A binder at this site must handle a surface where opposite charges mingle with small nonpolar patches. The target, a DUF6504 domain-containing protein from Bacillota, presents lysines, an arginine and glutamates beside a phenylalanine and valines, mostly on strands. Covering the greasy parts also means finding partners for the polar groups around them.

The target sequence: MNKSDKLKVQCREFDQPVFIEIKERVIKVEEILESWHDTGCWWEGESEKVFYRLYCQDGGIREIFQDLSSGQWFLYRIYD

The starting antibody Fv: VH: EVQLVESGGGLVQPGGSLRLSCAASGFTFDDYSMSWVRQAPGKGLEWVSVIFDDGDINYADSVKGRFTISRHNSKNTLYLQMNSLRAEDTAVYYCARIQAIRFVWGQGTTVTVSS VL: DIVMTQSPSFLSASVGDRVTITCRASQGDIGYNLAWYQQKPGKAPKLLIYAAEILESGVPSRFSGSGSGTEFTLTISSLQPEDFATYYCQQSDDDGRYTFGQGTKLEIK

In silico complex, binder last:
């Protein structure tokens, strides 16, 4: 489920996420708690990714990433 | 270019049945939830039913038990089977693709329920 | 179901005016899960604003949306002749049900 959870992410200036679209809802990003790059296993064809840990309007914490080769966003993890 | 083309509307007597179809193109049909929304003459928009991309279905209370939404993913087609039709079901019926909260609309097909 | 109530139901305005339409949810906080649509006579509705505040691609920048939770506003900063239409707000909730406001008809003064 989560591995195939493509996202649409709305960004404002400096490519910082401001809304994420999950299933049939939009959720505002209240704060980017952390961001980091991960080069992955490039020797196995894995592309570089940028990860974000987000505090969202619903009180939830989510991790998302953007695949830098495709520009596509994905949901990585949801914290309770 | 997303395209949604509704068909199957017409004149029907109260108690009758009609089946509406919506032909979709320009997007990967299986990936999206689909909906019917209607608008009675001179009135506002009223949501009718949704079928989600995972197959879950919801209906407005006004049509539950009388209408059945379905989809055929290999044919890129959404359906609405309308039974036990009433005069208050008279409306333009729109097919809509849903992405999160966003509805993208077809042109509509007209259903008139009259004796 | 969440009832969406628009205000006003009818609005008469002149070209160049700033126009404000509000939409209020009857029950519960819907966050930013609100969209605005424009509908002209004989045509299907057209999406203007989603996520309460995001302008849909191709929609003129004179349209803007604001609000969250229970009260939302659509603003047209300088009304143009092509903006005379009926406007609807629409919410979605976690149960997969949708409701539309009753509409606001915007007419030329």

Binder residues are labeled heavy or light, and all others belong to the target, with numbering sequential along each chain. Every structure here was modeled and every binding outcome predicted from those models, with nothing measured.

Round 1 tried light D94E, predicted to enhance affinity. This CDR-L3 side chain only grazed target Arg25, before and after. Elsewhere, light Ser92 gained a backbone hydrogen bond to Arg25 and heavy Ser33 settled against Glu24, so the benefit may have been indirect. This design became the reference, the best so far and the base for further replacements.

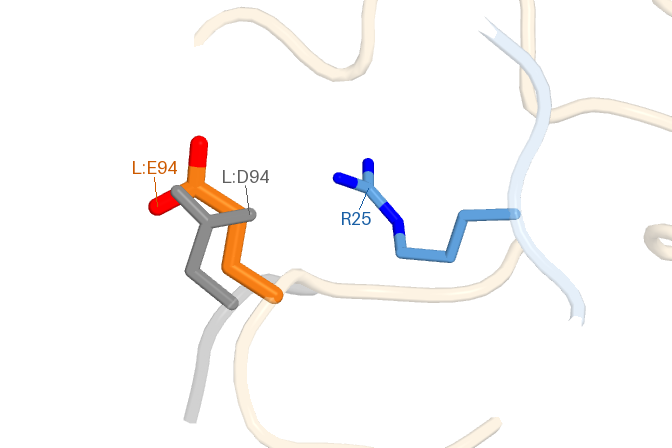
Light D94E near target Arg25, with the old side chain gray, the new one orange and the target residue blue. Throughout, dashed lines are the polar contacts of just the one model drawn; some don't hold up in repeat predictions, and the text doesn't count them.

With heavy A100L in round 2, predicted affinity rose. The CDR-H3 alanine had touched target Glu21 and made a backbone hydrogen bond to Glu24. Leucine moved that bond to Glu21 and reached Lys8, Gln10 and Val26, probably burying more of the strand surface. Heavy Asp31 also gained a salt bridge to Lys6, and heavy Tyr32 met Lys8. The leucine was kept.

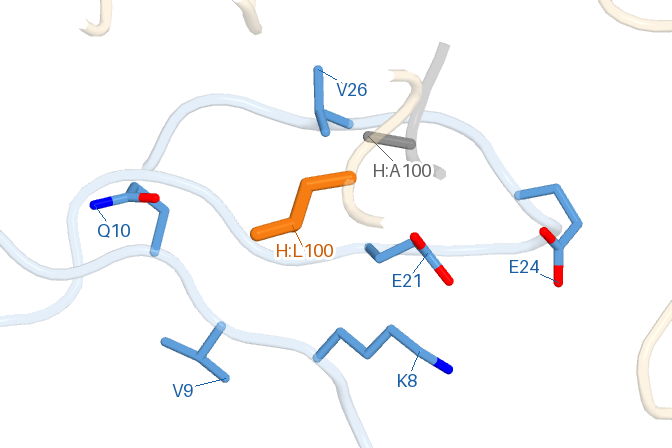
Heavy A100L among target Lys8, Val9, Gln10, Glu21, Glu24 and Val26.

Round 3's light A51T was strongly unfavorable for predicted binding. The CDR-L2 alanine had rested against target Phe19, and with threonine the complex could not be modeled reliably. A branched, polar side chain may not fit there. Alanine stayed.

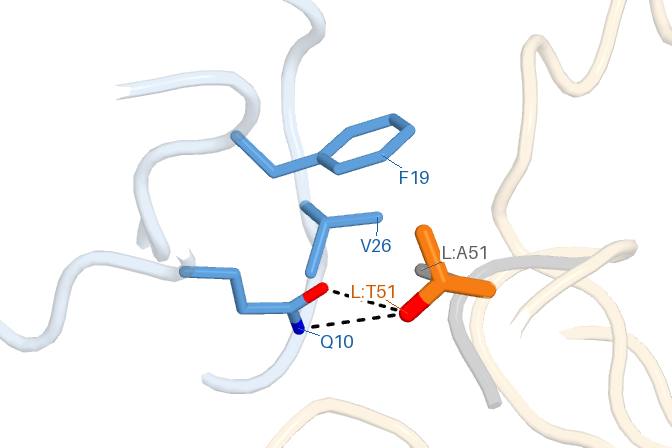
Light A51T near target Gln10, Phe19 and Val26.

For heavy S33K in round 4, the prediction was much lower affinity. The CDR-H1 serine had hydrogen-bonded to target Glu24, while lysine formed salt bridges with Glu21 and Glu24. However, heavy Asp31 lost its hold on Lys6 and Lys8, and heavy Tyr32 left Lys8. The long side chain apparently unsettled its own loop, and it was dropped.

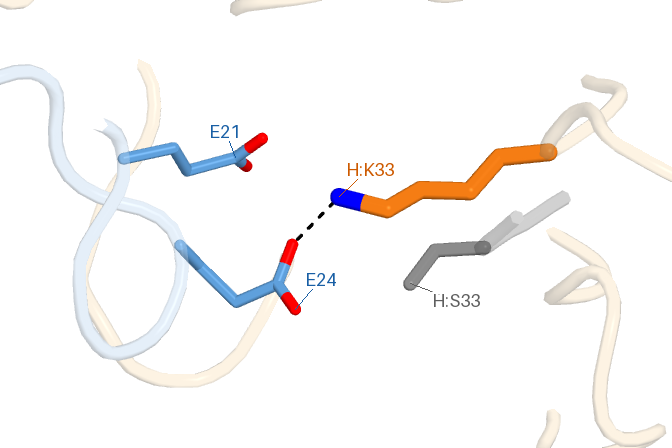
Heavy S33K with target Glu21 and Glu24.

When the binder carried light Y50K in round 5, computed affinity fell sharply. Like the framework tyrosine, lysine lay against target Gln10 and hydrogen-bonded to it. But heavy Ile101 lost contact with Val26, and light Glu94 lost a salt bridge to Arg25. The ring may support the surrounding interface better than a flexible cation. The reference stood.

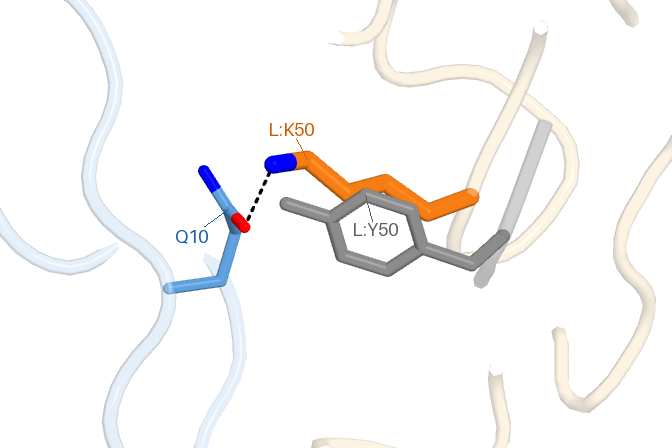
Light Y50K beside target Gln10.

Light D93E, in round 6, was highly unfavorable for modeled binding. The CDR-L3 aspartate had hardly reached target Arg25, and the longer glutamate made a salt bridge with it. Meanwhile, light Ile30 and light Ser92 lost their backbone hydrogen bonds to that arginine, seemingly a poor exchange. Aspartate remained.

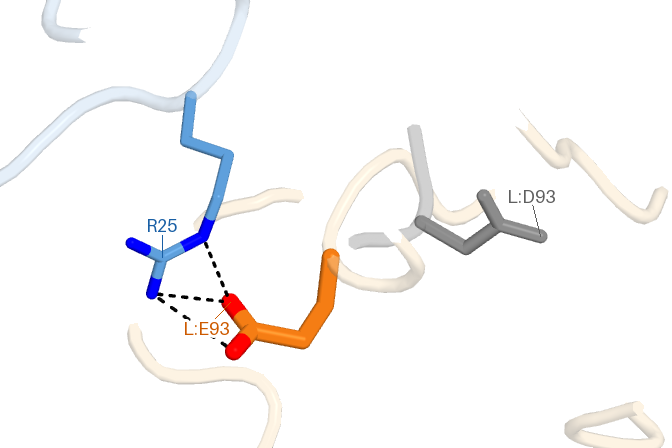
Light D93E beside target Arg25.

Round 7 brought light N33M, predicted to reduce affinity greatly. The CDR-L1 asparagine had leaned on target Arg25 and hydrogen-bonded to the backbone of Val26. Methionine gave no dependable model of the complex, plausibly because it lacks the amide that made this bond. It was discarded.

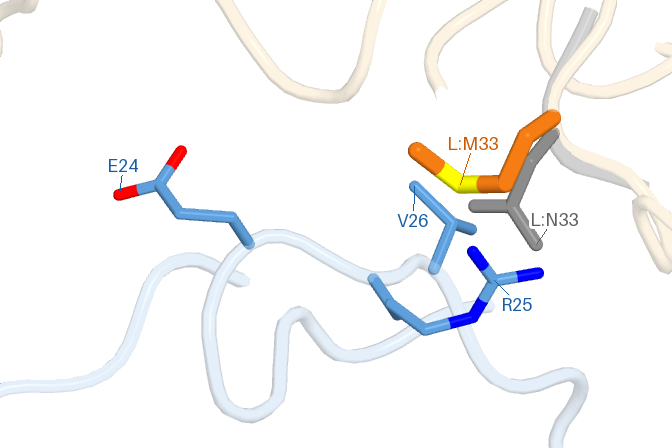
Light N33M with target Glu24, Arg25 and Val26.

With light Y32F in round 8, predicted affinity held about steady. Either ring at this CDR-L1 position contacted target Phe19, Lys28 and Gln57, suggesting that the hydroxyl added little. The reference kept tyrosine.

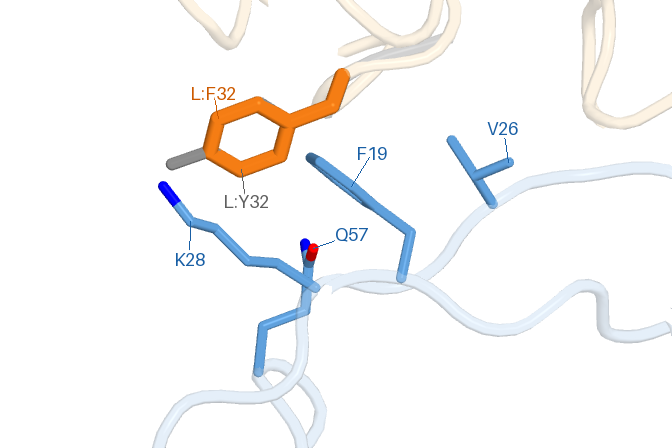
Light Y32F among target Phe19, Val26, Lys28 and Gln57.

Round 9's heavy L100A + light N33D + light S92Y was unfavorable for predicted binding. The alanine returned to target Glu21 and Glu24, giving up leucine's contacts with Lys8, Gln10 and Val26. The aspartate kept asparagine's contacts and added a salt bridge to Arg25, while the tyrosine traded a backbone bond for contact with Glu24 and Arg25. Other heavy-chain contacts with Lys6 and Lys8 also vanished. Losing leucine would fit round 2 as an explanation, but the effects could not be separated. None was kept.

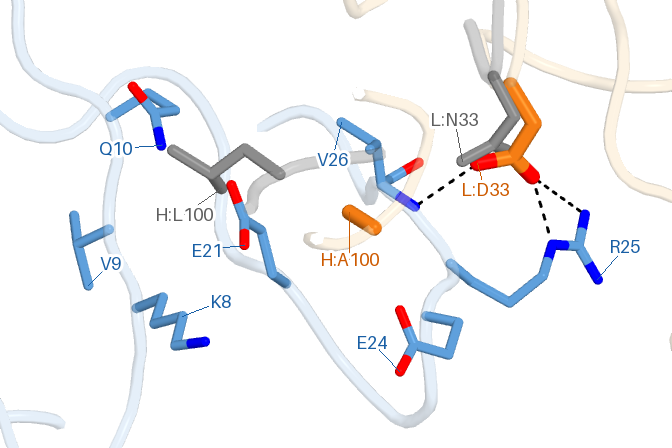
Heavy L100A and light N33D with target Lys8, Gln10, Glu21, Glu24, Arg25 and Val26.

Heavy Q99E, in round 10, was computed to enhance affinity. The CDR-H3 glutamine had only brushed target Lys8 and Glu21, whereas glutamate sat against Lys8. Charge attraction may have helped, although no salt bridge appeared. Heavy Asp30 also gained a backbone hydrogen bond to Lys3. This became the reference.

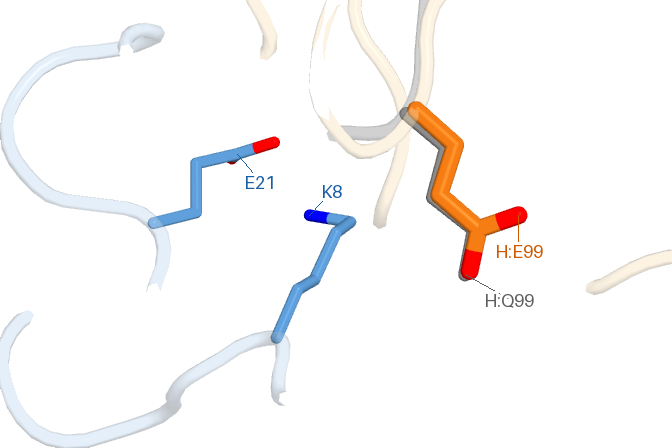
Heavy Q99E with target Lys8 and Glu21.

With heavy S33N + heavy L100Q + light Y32D in round 11, expected affinity fell steeply. The serine had bonded to target Glu24, the leucine had covered Lys8, Gln10 and Val26, and the tyrosine had met Phe19, Lys28 and Gln57. The variant could not be placed reliably. Making large packing residues more polar was a plausible cause, though no replacement was isolated. The reference was unchanged.

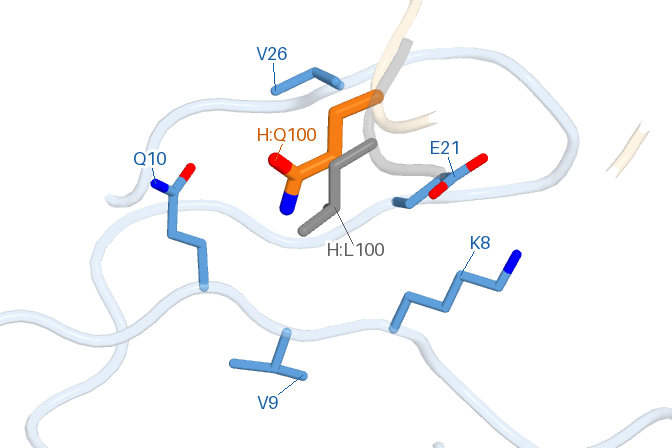
Heavy L100Q among target Lys8, Val9, Gln10, Glu21 and Val26.

Round 12's light D93Y was very unfavorable for computed binding. Unlike the more distant aspartate, tyrosine lay along target Arg25 and made a backbone hydrogen bond to it. As in round 6, light Ile30 and light Ser92 lost their bonds to Arg25, and here heavy Leu100 also lost its bond to Glu21. Engaging the arginine from this position seemed to displace better interactions, so aspartate stayed.

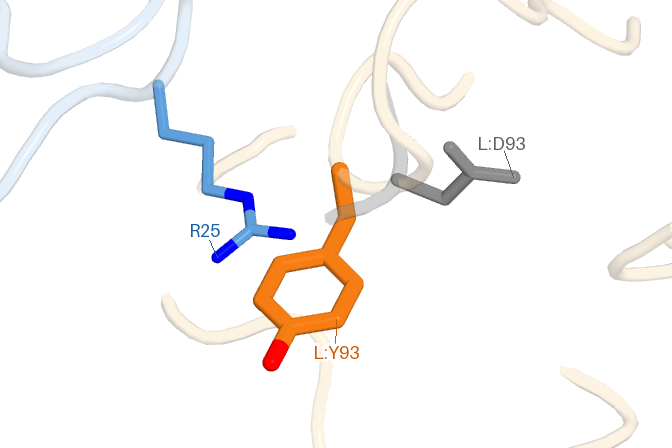
Light D93Y beside target Arg25.

Round 13 tested heavy Y32F, predicted to be roughly affinity-neutral. Phenylalanine preserved the CDR-H1 contact with target Lys8, which probably depended on the ring more than the hydroxyl. It was not carried forward.

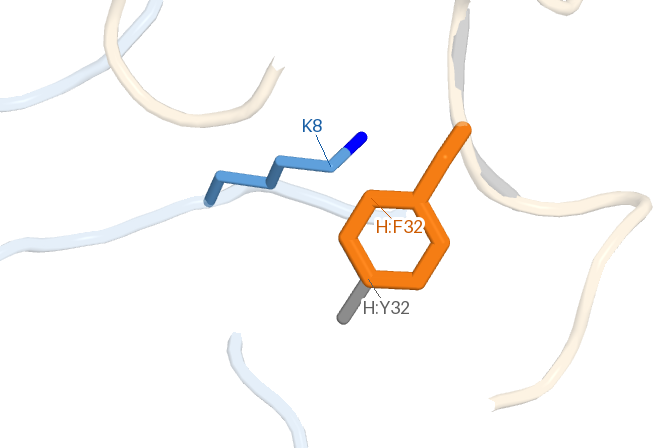
Heavy Y32F beside target Lys8.

Given heavy I101L + light D29Y + light Y32F in round 14, the binder's modeled affinity dropped a long way. Heavy Ile101 had fitted against target Arg25 and Val26, but leucine only skimmed the surface. Light position 29 stayed at the fringe of Arg25, and the phenylalanine kept tyrosine's contacts. Since light Y32F alone had been neutral, suspicion fell on the other replacements, particularly the loss of isoleucine's shape. All were dropped.

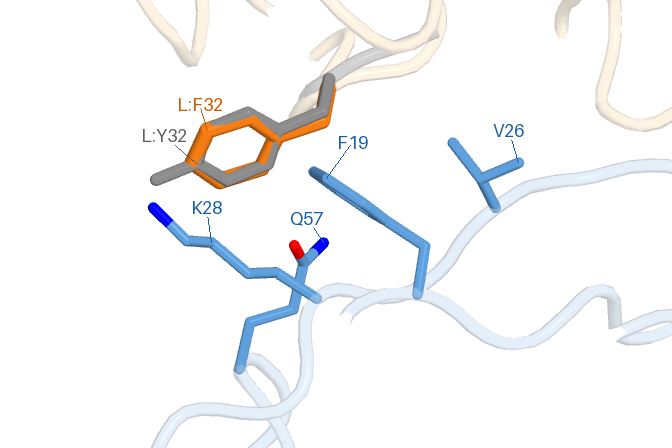
Light Y32F with target Phe19, Val26, Lys28 and Gln57.

In round 15, heavy D30N + light I54S + light S92G was unfavorable for predicted binding. The asparagine lost the backbone bond to target Lys3, and the CDR-L2 serine scarcely reached Gln10 and Phe19, which isoleucine had covered. Glycine preserved the backbone bond to Arg25, but heavy Ile101 slipped off Arg25 and Val26. Any of these losses could have contributed, and the reference stood.

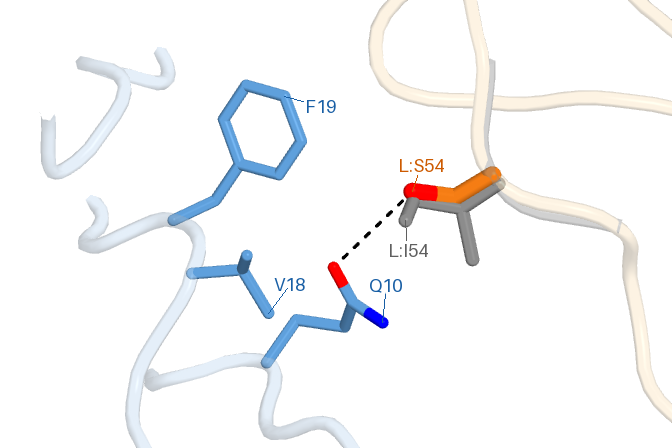
Light I54S near target Gln10, Val18 and Phe19.

Round 16 combined light Y50F + light I54V + light S92V, and the prediction was higher affinity. Phenylalanine stayed against target Gln10 without tyrosine's hydrogen bond, light Val54 still covered Gln10 and Phe19, and light Val92 retained the backbone bond to Arg25. Heavy Asp53 gained a backbone bond to Lys3. These small shifts did not clearly explain the gain or single out a replacement. All three entered the reference.

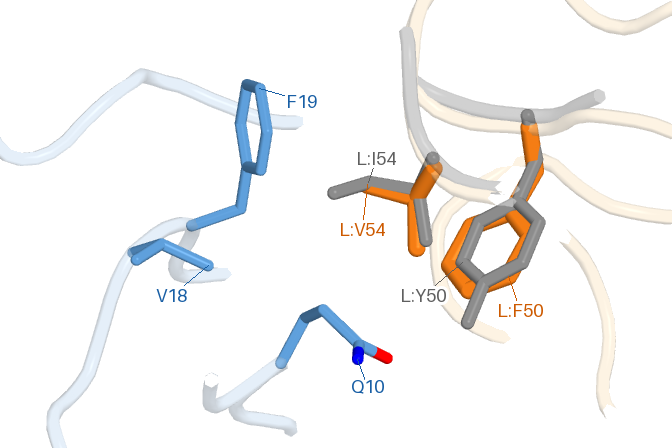
Light I54V and light Y50F with target Gln10, Val18 and Phe19.

With heavy D53N in round 17, computed affinity stayed about level. The CDR-H2 asparagine removed a negative charge near target Glu24 but lost the backbone bond to Lys3, effects that may have canceled. Aspartate was retained.

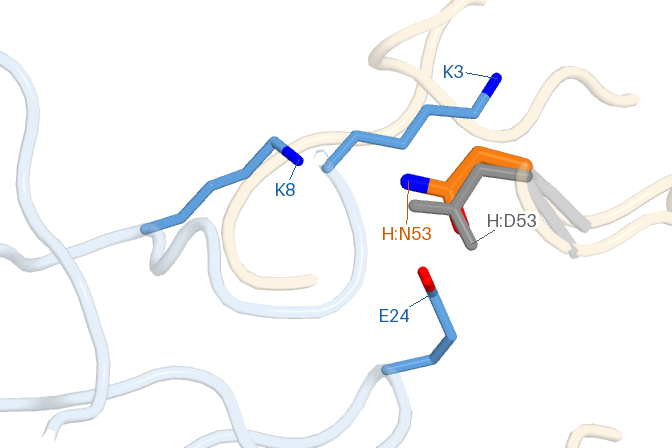
Heavy D53N with target Lys3, Lys8 and Glu24.

The best design overall came from round 16 and was predicted to bind far better than the start. It carried heavy Q99E + heavy A100L + light Y50F + light I54V + light S92V + light D94E.

Its sequence: VH: EVQLVESGGGLVQPGGSLRLSCAASGFTFDDYSMSWVRQAPGKGLEWVSVIFDDGDINYADSVKGRFTISRHNSKNTLYLQMNSLRAEDTAVYYCARIELIRFVWGQGTTVTVSS VL: DIVMTQSPSFLSASVGDRVTITCRASQGDIGYNLAWYQQKPGKAPKLLIFAAEVLESGVPSRFSGSGSGTEFTLTISSLQPEDFATYYCQQVDEDGRYTFGQGTKLEIK

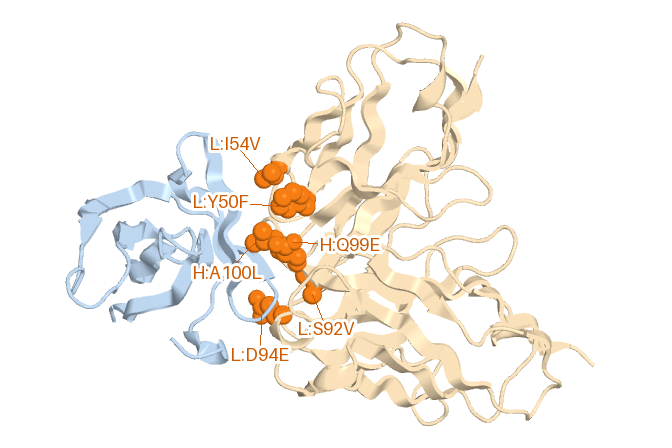
The final complex, with the target pale blue, the binder pale orange and side chains that differ from the start as orange spheres.

The predictions favored well-fitted nonpolar side chains over the target's strands: heavy Leu100 across Lys8, Gln10 and Val26, a small light Ala51 against Phe19, and probably heavy Ile101 and a valine or isoleucine at light 54. Aromatic rings suited heavy 32, light 32 and light 50, where hydroxyls seemed dispensable. Around that core, the models preferred short hydrogen-bonding residues, heavy Ser33 for Glu24 and light Asn33 for the Val26 backbone, along with glutamates at heavy 99 near Lys8 and light 94 near Arg25.

They disfavored lysine at heavy 33 or light 50, threonine at light 51, methionine at light 33, and enlarging light Asp93. On this highly charged surface, a new salt bridge was no guarantee of better predicted binding, especially when existing backbone hydrogen bonds were lost in making it.